Changing the interface of a nanobody against Chryseolinea hemoglobin

The starting design was a nanobody modelled against a Chryseolinea protein listed as hemoglobin, possibly one domain of it. Its CDR3 lay along the target's helices, while CDR1, CDR2 and part of the framework gathered around an exposed methionine. All structures and effects described here came from computation rather than experiment.

Target: MKVNVFSRIPMENKHAYEILAEVVPHMKERPGMYFHPVNFNNLRLYMEGFITGLAWGPGEEGNREISRWLGKKVQRGSNVIWTAHVLALANDDEQKAWDLLFHYLEEFLKEKGNPPSKE

Starting nanobody: QVQLQESGGGLVQAGGSLRLSCTASGRTSDINSMGWFRQAPGKEREFVATVIMYNGGTDYADSVKGRFTISRDNAKNTVYLQMNSLKPEDTAVYYCAALELDLRSPDPIKYYWGQGTQVTVSS

Computed backbone of the complex, before any changes:
């Protein structure tokens, strides 16, 4: 059971990144409540679709934004979606890819919640 | 607003069987998955089993694999937990849970819980 800490003004629609930041930890803990069977391929496909289905604002691109961020983060450009890029970074080891997917996604979301002061 | 009603708990000897039921009512259209958690006295609530309502995919805690089977009846918004080969360590209050996902909501994840049903396995 998760308890939301004392929000003072919750009324505006949550930004897609905020929604994702709430769901990702729960999906990591309980993936079998989201997709079946539980394996990396289904994780990546479900996550891609989940992100696509969020209510993105104008100029926001969801999965494409994460893909560009990951390419800069690891200093290796890629022309595949970030979830496939994660598998390649894991040398096709699906357990490593599972761990890296959540690692990079959580890091991306942390950076979006605490944007740099100037870019 | 989802209400969960459990039934089927009771006292059984080790090696025996019980079948739990949980029916969801109210606004059930966004229920993604249903399942059971359990809590023994002095212990934390632990995951037991879940089924994804859309596709029937199931998942189980390692401690119950091969002994427990979760199933669903979508027409009745009901899930069942068939518990076979029961052991004294299965003794707990069993709570039905429903996971609601609503991606257009400011609160996209919601758990609903039943009141619990006691399962007691005597040695």
């Amino acid at each position: 059971m998760k308890v939301n800490v004392f929000s003072r003004i919750p009324m505006e629609n949550k930004h897609a990144y905020e929604i994702l930041a709430e769901v990702v930890p729960h999906m990591k803990e309980r993936p079998g409540m989201y997709f079946h069977p539980v394996n990396f391929n289904n994780l990546r496909l479900y996550m891609e679709g989940f992100i696509t289905g969020l209510a993105w604002g104008p100029g926001e691109e969801g999965n494409r934004e994460i893909s560009r961020w990951l390419g800069k983060k690891v200093q290796r450009g890629s022309n595949v979606i970030w979830t496939a890029h994660v598998l390649a970074l894991a040398n096709d080891d699906e357990q490593k890819a599972w761990d890296l997917l959540f690692h990079y996604l959580e890091e991306f979301l942390k950076e979006k919640g605490n944007p740099p002061s100037k870019e | 607003q989802v209400q969960l009603q459990e039934s089927g708990g009771g006292l059984v000897q080790a090696g025996g069987s019980l079948r739990l039921s949980c029916t969801a009512s109210g606004r059930t259209s966004d229920i993604n998955s249903m399942g059971w958690f359990r809590q023994a006295p002095g212990k934390e609530r632990e995951f037991v089993a879940t089924v994804i309502m859309y596709n029937g995919g199931t998942d189980y805690a390692d401690s119950v694999k091969g002994r427990f089977t979760i199933s669903r009846d979508n027409a009745k918004n009901t899930v069942y937990l068939q518990m076979n080969s029961l052991k004294p360590e299965d003794t707990a209050v069993y709570y039905c849970a429903a996971l609601e996902l609503d991606l257009r909501s400011p609160d996209p994840i919601k758990y609903y819980w039943g009141q619990g049903t006691q399962v007691t396995v005597s040695s």

Numbering runs sequentially along each chain, without an antibody scheme. That methionine, target M33, was surrounded by binder S33, F37, T50, I52, L99 and Y111. Each trial altered the template, meaning the best design up to that point.

Trial 1, P108->D in CDR3, was predicted to bind much more weakly. The proline had rested against target I19, E22 and V23, and the variant had no reliable pose. Aspartate probably suited neither the two hydrophobic neighbors nor the negative glutamate.

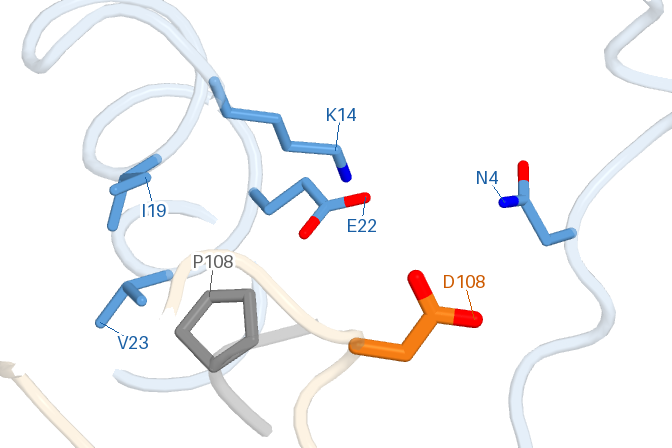
P108->D laid onto the earlier pose near target I19, E22 and V23, with the old side chain gray, the new one orange and target residues blue. In every panel, a dashed line is a polar contact in that particular model; the description keeps to bonds found in a majority of the models.

In trial 2, L103->I gave tighter predicted binding and became the template. Both side chains at this CDR3 position packed against target F50 and L54. Isoleucine branches closer to the backbone and may have fitted that hydrophobic patch better, though the contacts alone did not explain the gain.

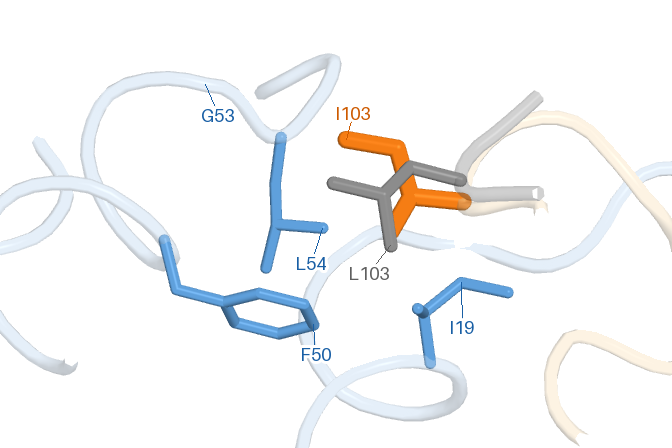
L103->I beside target F50, G53 and L54.

Trial 3 was G57->A in CDR2, and predicted binding became far weaker. The glycine had only grazed target H36, and the variant could not be placed with confidence. Perhaps the loop needed a backbone shape that glycine adopts more easily.

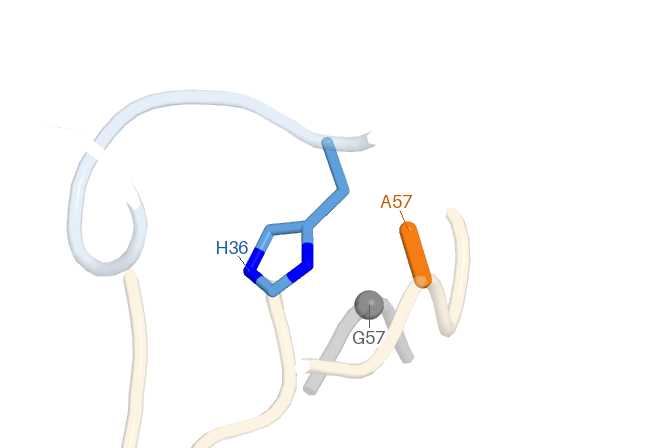
G57->A near target H36.

Trial 4 paired P108->R with I109->M and was predicted to bind much more weakly. Binder P108 and I109 had together covered target I19, E22, V23 and H26, but no dependable pose remained. Either change could have been responsible, although losing proline's compact, rigid ring would fit trial 1 too.

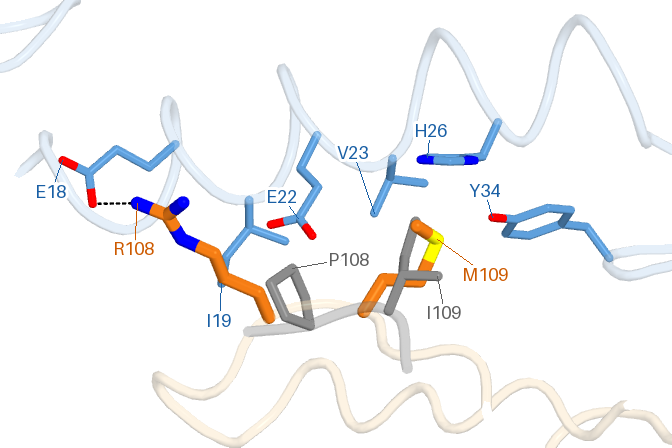
P108->R and I109->M near target I19, E22, V23 and H26.

With Y111->N in trial 5, predicted binding again weakened sharply. This CDR3 tyrosine had hydrogen-bonded to target H26 and packed against both H26 and M33. The variant's placement was uncertain, and asparagine was probably too short and polar to do both jobs.

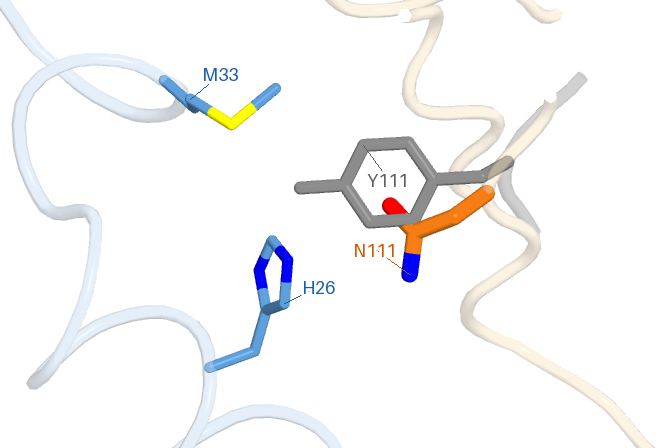
Y111->N beside target H26 and M33.

Trial 6, P106->G, left predicted binding about the same and was not kept. The CDR3 proline had just brushed target E22, whereas glycine made a backbone hydrogen bond to target K14. Extra loop flexibility may have offset that bond.

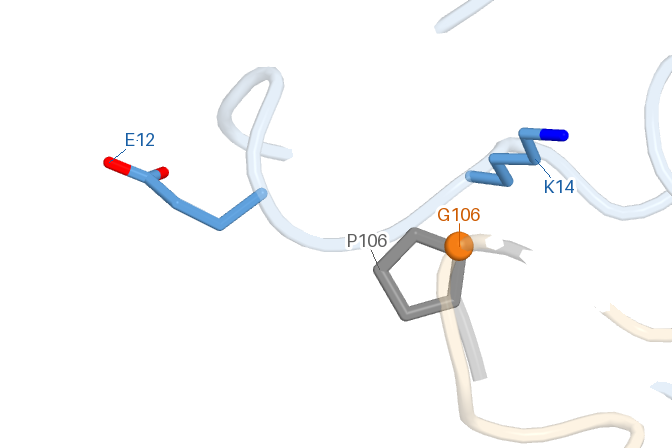
P106->G near target E12 and K14.

Much weaker binding was predicted for trial 7, T50->L in CDR2. The threonine had sat against target M33, and no convincing pose emerged with leucine. A larger side chain may have crowded the space the methionine occupied.

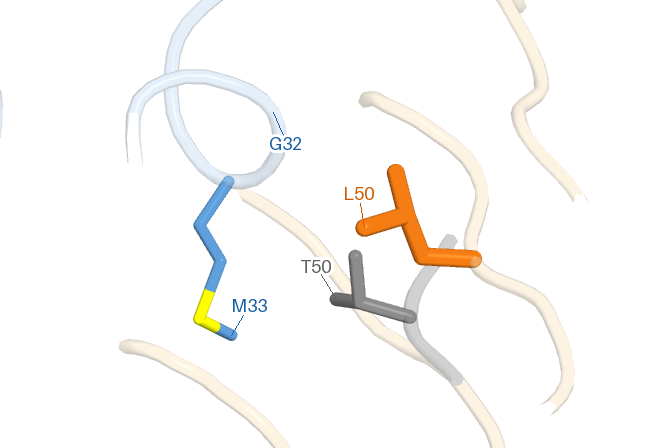
T50->L beside target G32 and M33.

Trial 8 changed N32->I in CDR1, was predicted to bind more tightly, and became the template. Asparagine's hydrogen bond to the backbone of target M33 gave way to isoleucine packing against target Y34. Binder L99 also gained contact with Y34, while binder I52 traded Y34 for target H36. Nonpolar cover for the tyrosine ring seemed to be worth more than the lost bond.

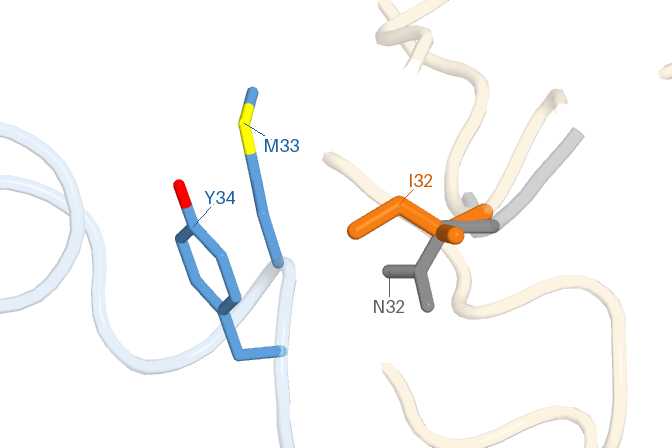
N32->I beside target M33 and Y34.

L99->Q, in trial 9, made predicted binding far weaker. The CDR3 leucine had lain against target H26, M33 and Y34, and the variant had no trustworthy pose. A polar amide was probably a poor substitute among two rings and a methionine.

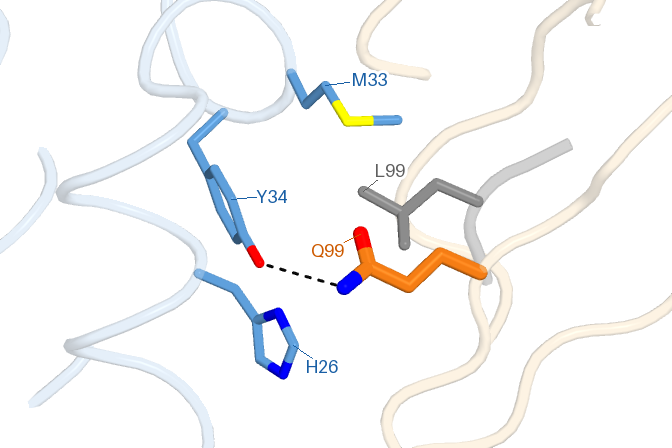
L99->Q among target H26, M33 and Y34.

Trial 10 made Y111->K, which was predicted to bind much more weakly. Lysine still touched target H26 but lost the hydrogen bond to it and the contact with target M33. Binder framework residues F37 and F47 also lost M33, suggesting that the tyrosine helped hold the pocket around it together.

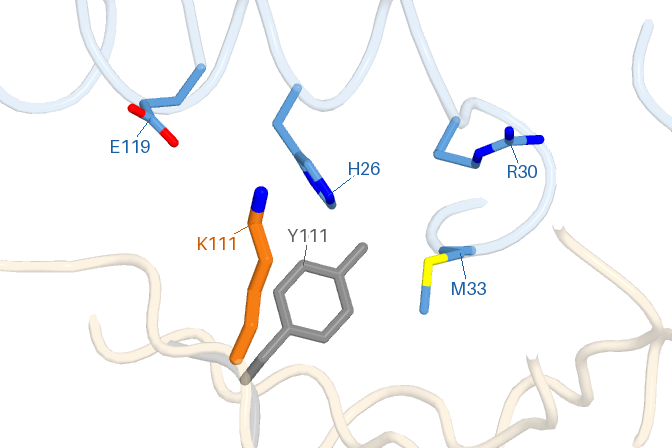
Y111->K with target H26, R30, M33 and E119.

Trial 11 combined S33->F in CDR1 with Y54->F in CDR2, and predicted binding was weaker. Binder S33 had touched target M33 and hydrogen-bonded to its backbone. The pose changed, with binder F33 lying against target I19, F50, L54 and W56 instead. Binder position 54 went from skimming target Y34 and F35 to packing against Y34. The bulky F33 may have forced the move, but neither change was tested alone.

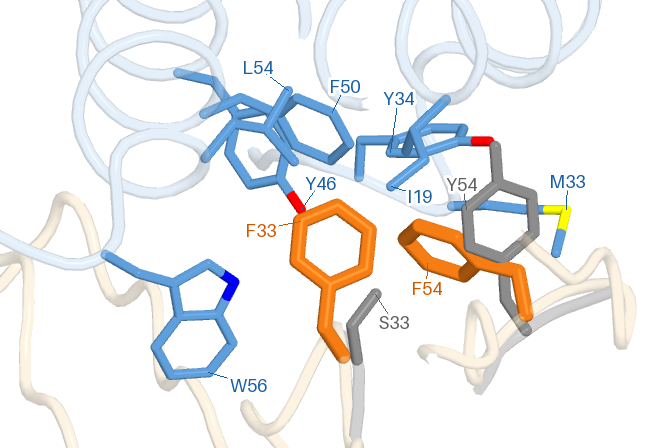
S33->F and Y54->F, with the old binder laid onto the new pose, near target I19, M33, Y34, F50, L54 and W56.

Together, L99->H and I109->L in trial 12 were predicted to bind far more weakly. Histidine kept target H26 and Y34 but lost M33, while the new leucine kept target V23 and H26 and added E22. Binder S33 lost its hydrogen bond to the M33 backbone, and binder P108 lost V23. A more polar residue at 99 was a plausible cause, as in trial 9, though the pair left that open.

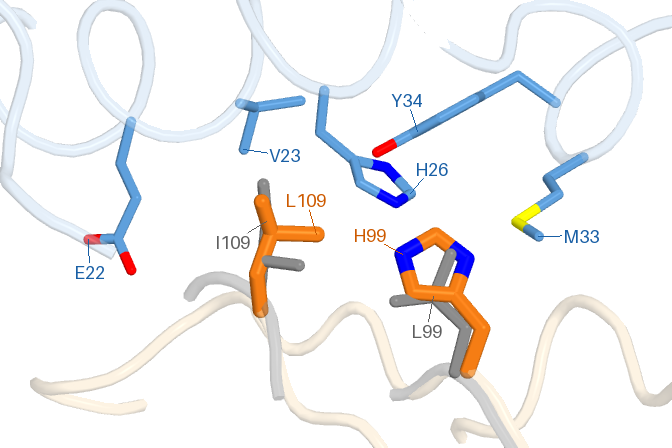
L99->H and I109->L near target E22, V23, H26, M33 and Y34.

For trial 13, L101->D in CDR3, the prediction was much weaker binding. The leucine had leaned on target F50, and the variant could not be positioned reliably. Burying a negative charge against that ring would probably have been costly.

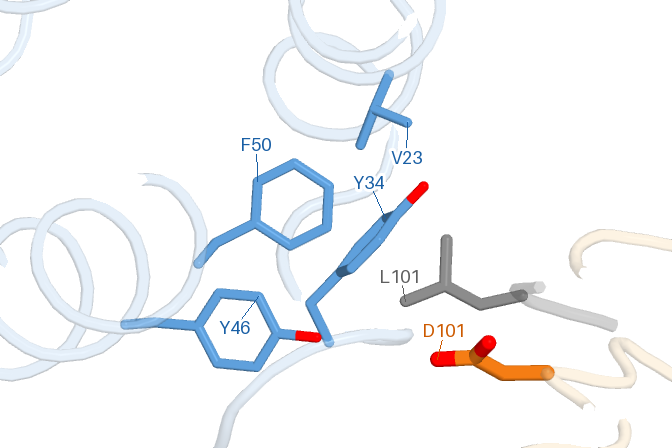
L101->D laid onto the earlier pose near target V23, Y34, Y46 and F50.

Trial 14, I52->L in CDR2, was predicted to bind about as tightly as the template, which stayed in place. Leucine kept target M33, F35 and H36 and exchanged G32 for Y34, while binder S33 lost its hydrogen bond to the M33 backbone. Either hydrophobic shape seemed acceptable here.

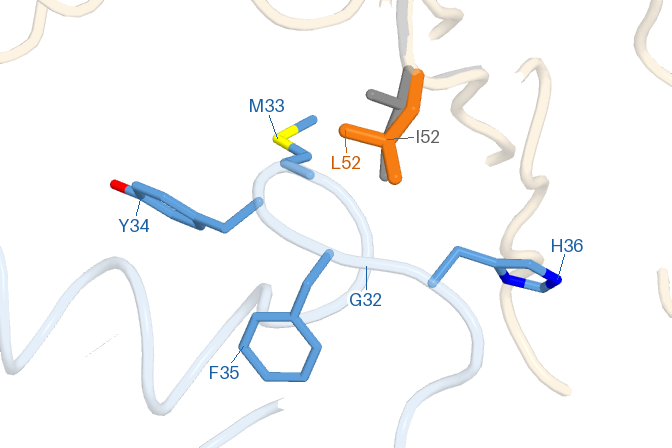
I52->L along target G32, M33, Y34, F35 and H36.

Trial 15 joined P106->T with I109->L, was predicted to bind more tightly, and became the template. Binder position 106 stayed peripheral, lightly touching target H15 and E22 instead of E12, K14 and E22. Binder L109 kept target H26 and gained E22, while both it and P108 lost V23. These shifts did not clearly explain the gain or show which change earned it. Leucine was tolerated here, which pointed further toward L99->H as the problem in trial 12.

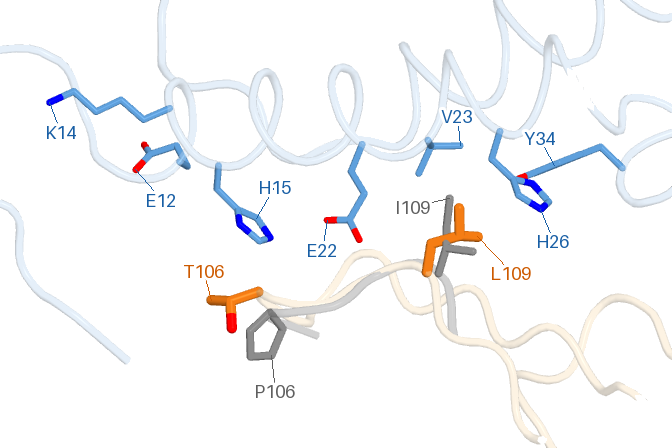
P106->T and I109->L near target K14, H15, E22, V23 and H26.

In trial 16, I52->V with Y111->H gave far weaker predicted binding. Valine kept target M33 and F35 and added Y34. Histidine still touched target H26 but lost the hydrogen bond and the M33 contact, as lysine had. New contacts from binder Y54, N55 and P108 to target F35, H36 and V23, respectively, did not compensate. Losing the tyrosine was the likelier cause, although the changes were not separated.

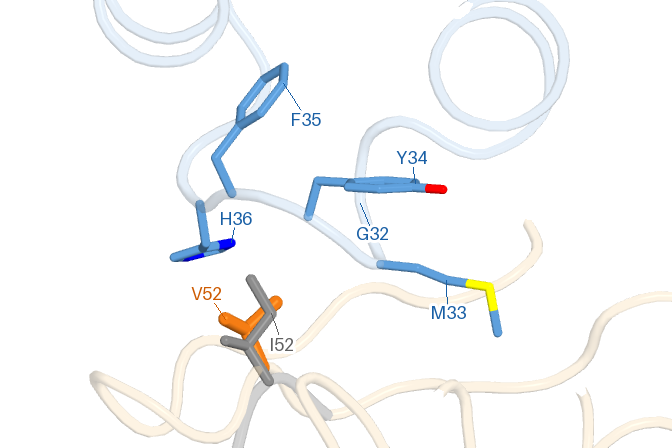
I52->V beside target M33, Y34 and F35.

The best design overall came from trial 15 and carried N32->I, L103->I, P106->T and I109->L. It had a confidently modelled interface and was predicted to bind much more tightly than the starting nanobody.

Final nanobody: QVQLQESGGGLVQAGGSLRLSCTASGRTSDIISMGWFRQAPGKEREFVATVIMYNGGTDYADSVKGRFTISRDNAKNTVYLQMNSLKPEDTAVYYCAALELDIRSTDPLKYYWGQGTQVTVSS

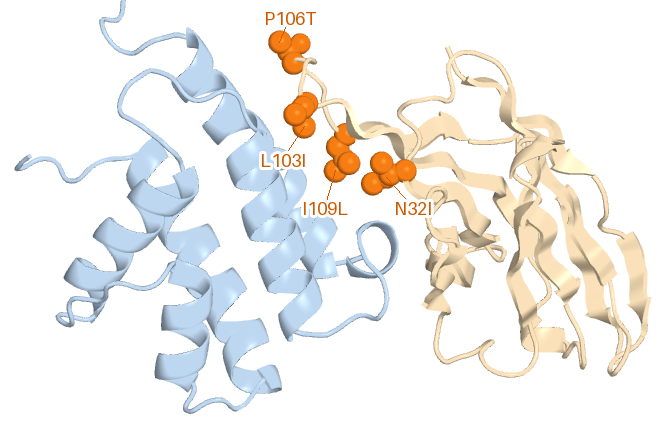
The whole final complex, with the target pale blue, the binder pale orange and side chains that differ from the start as orange spheres.

For this target, the predictions favored a snug pocket around target M33, with small S33 and T50, hydrophobic L99, and isoleucine or leucine at 52 on the binder. Binder Y111 was preferred over every replacement, probably because it both hydrogen-bonded to target H26 and reached M33. Elsewhere they favored nonpolar side chains: binder I32 against target Y34, binder L101 and I103 on the target's F50 and L54 patch, and binder P108 and L109 along the helix bearing target I19 and E22. Binder G57 was best left alone, while 106 tolerated variation. The changes to avoid were charged or polar residues at binder 99, 101 and 108, and extra bulk close to target M33.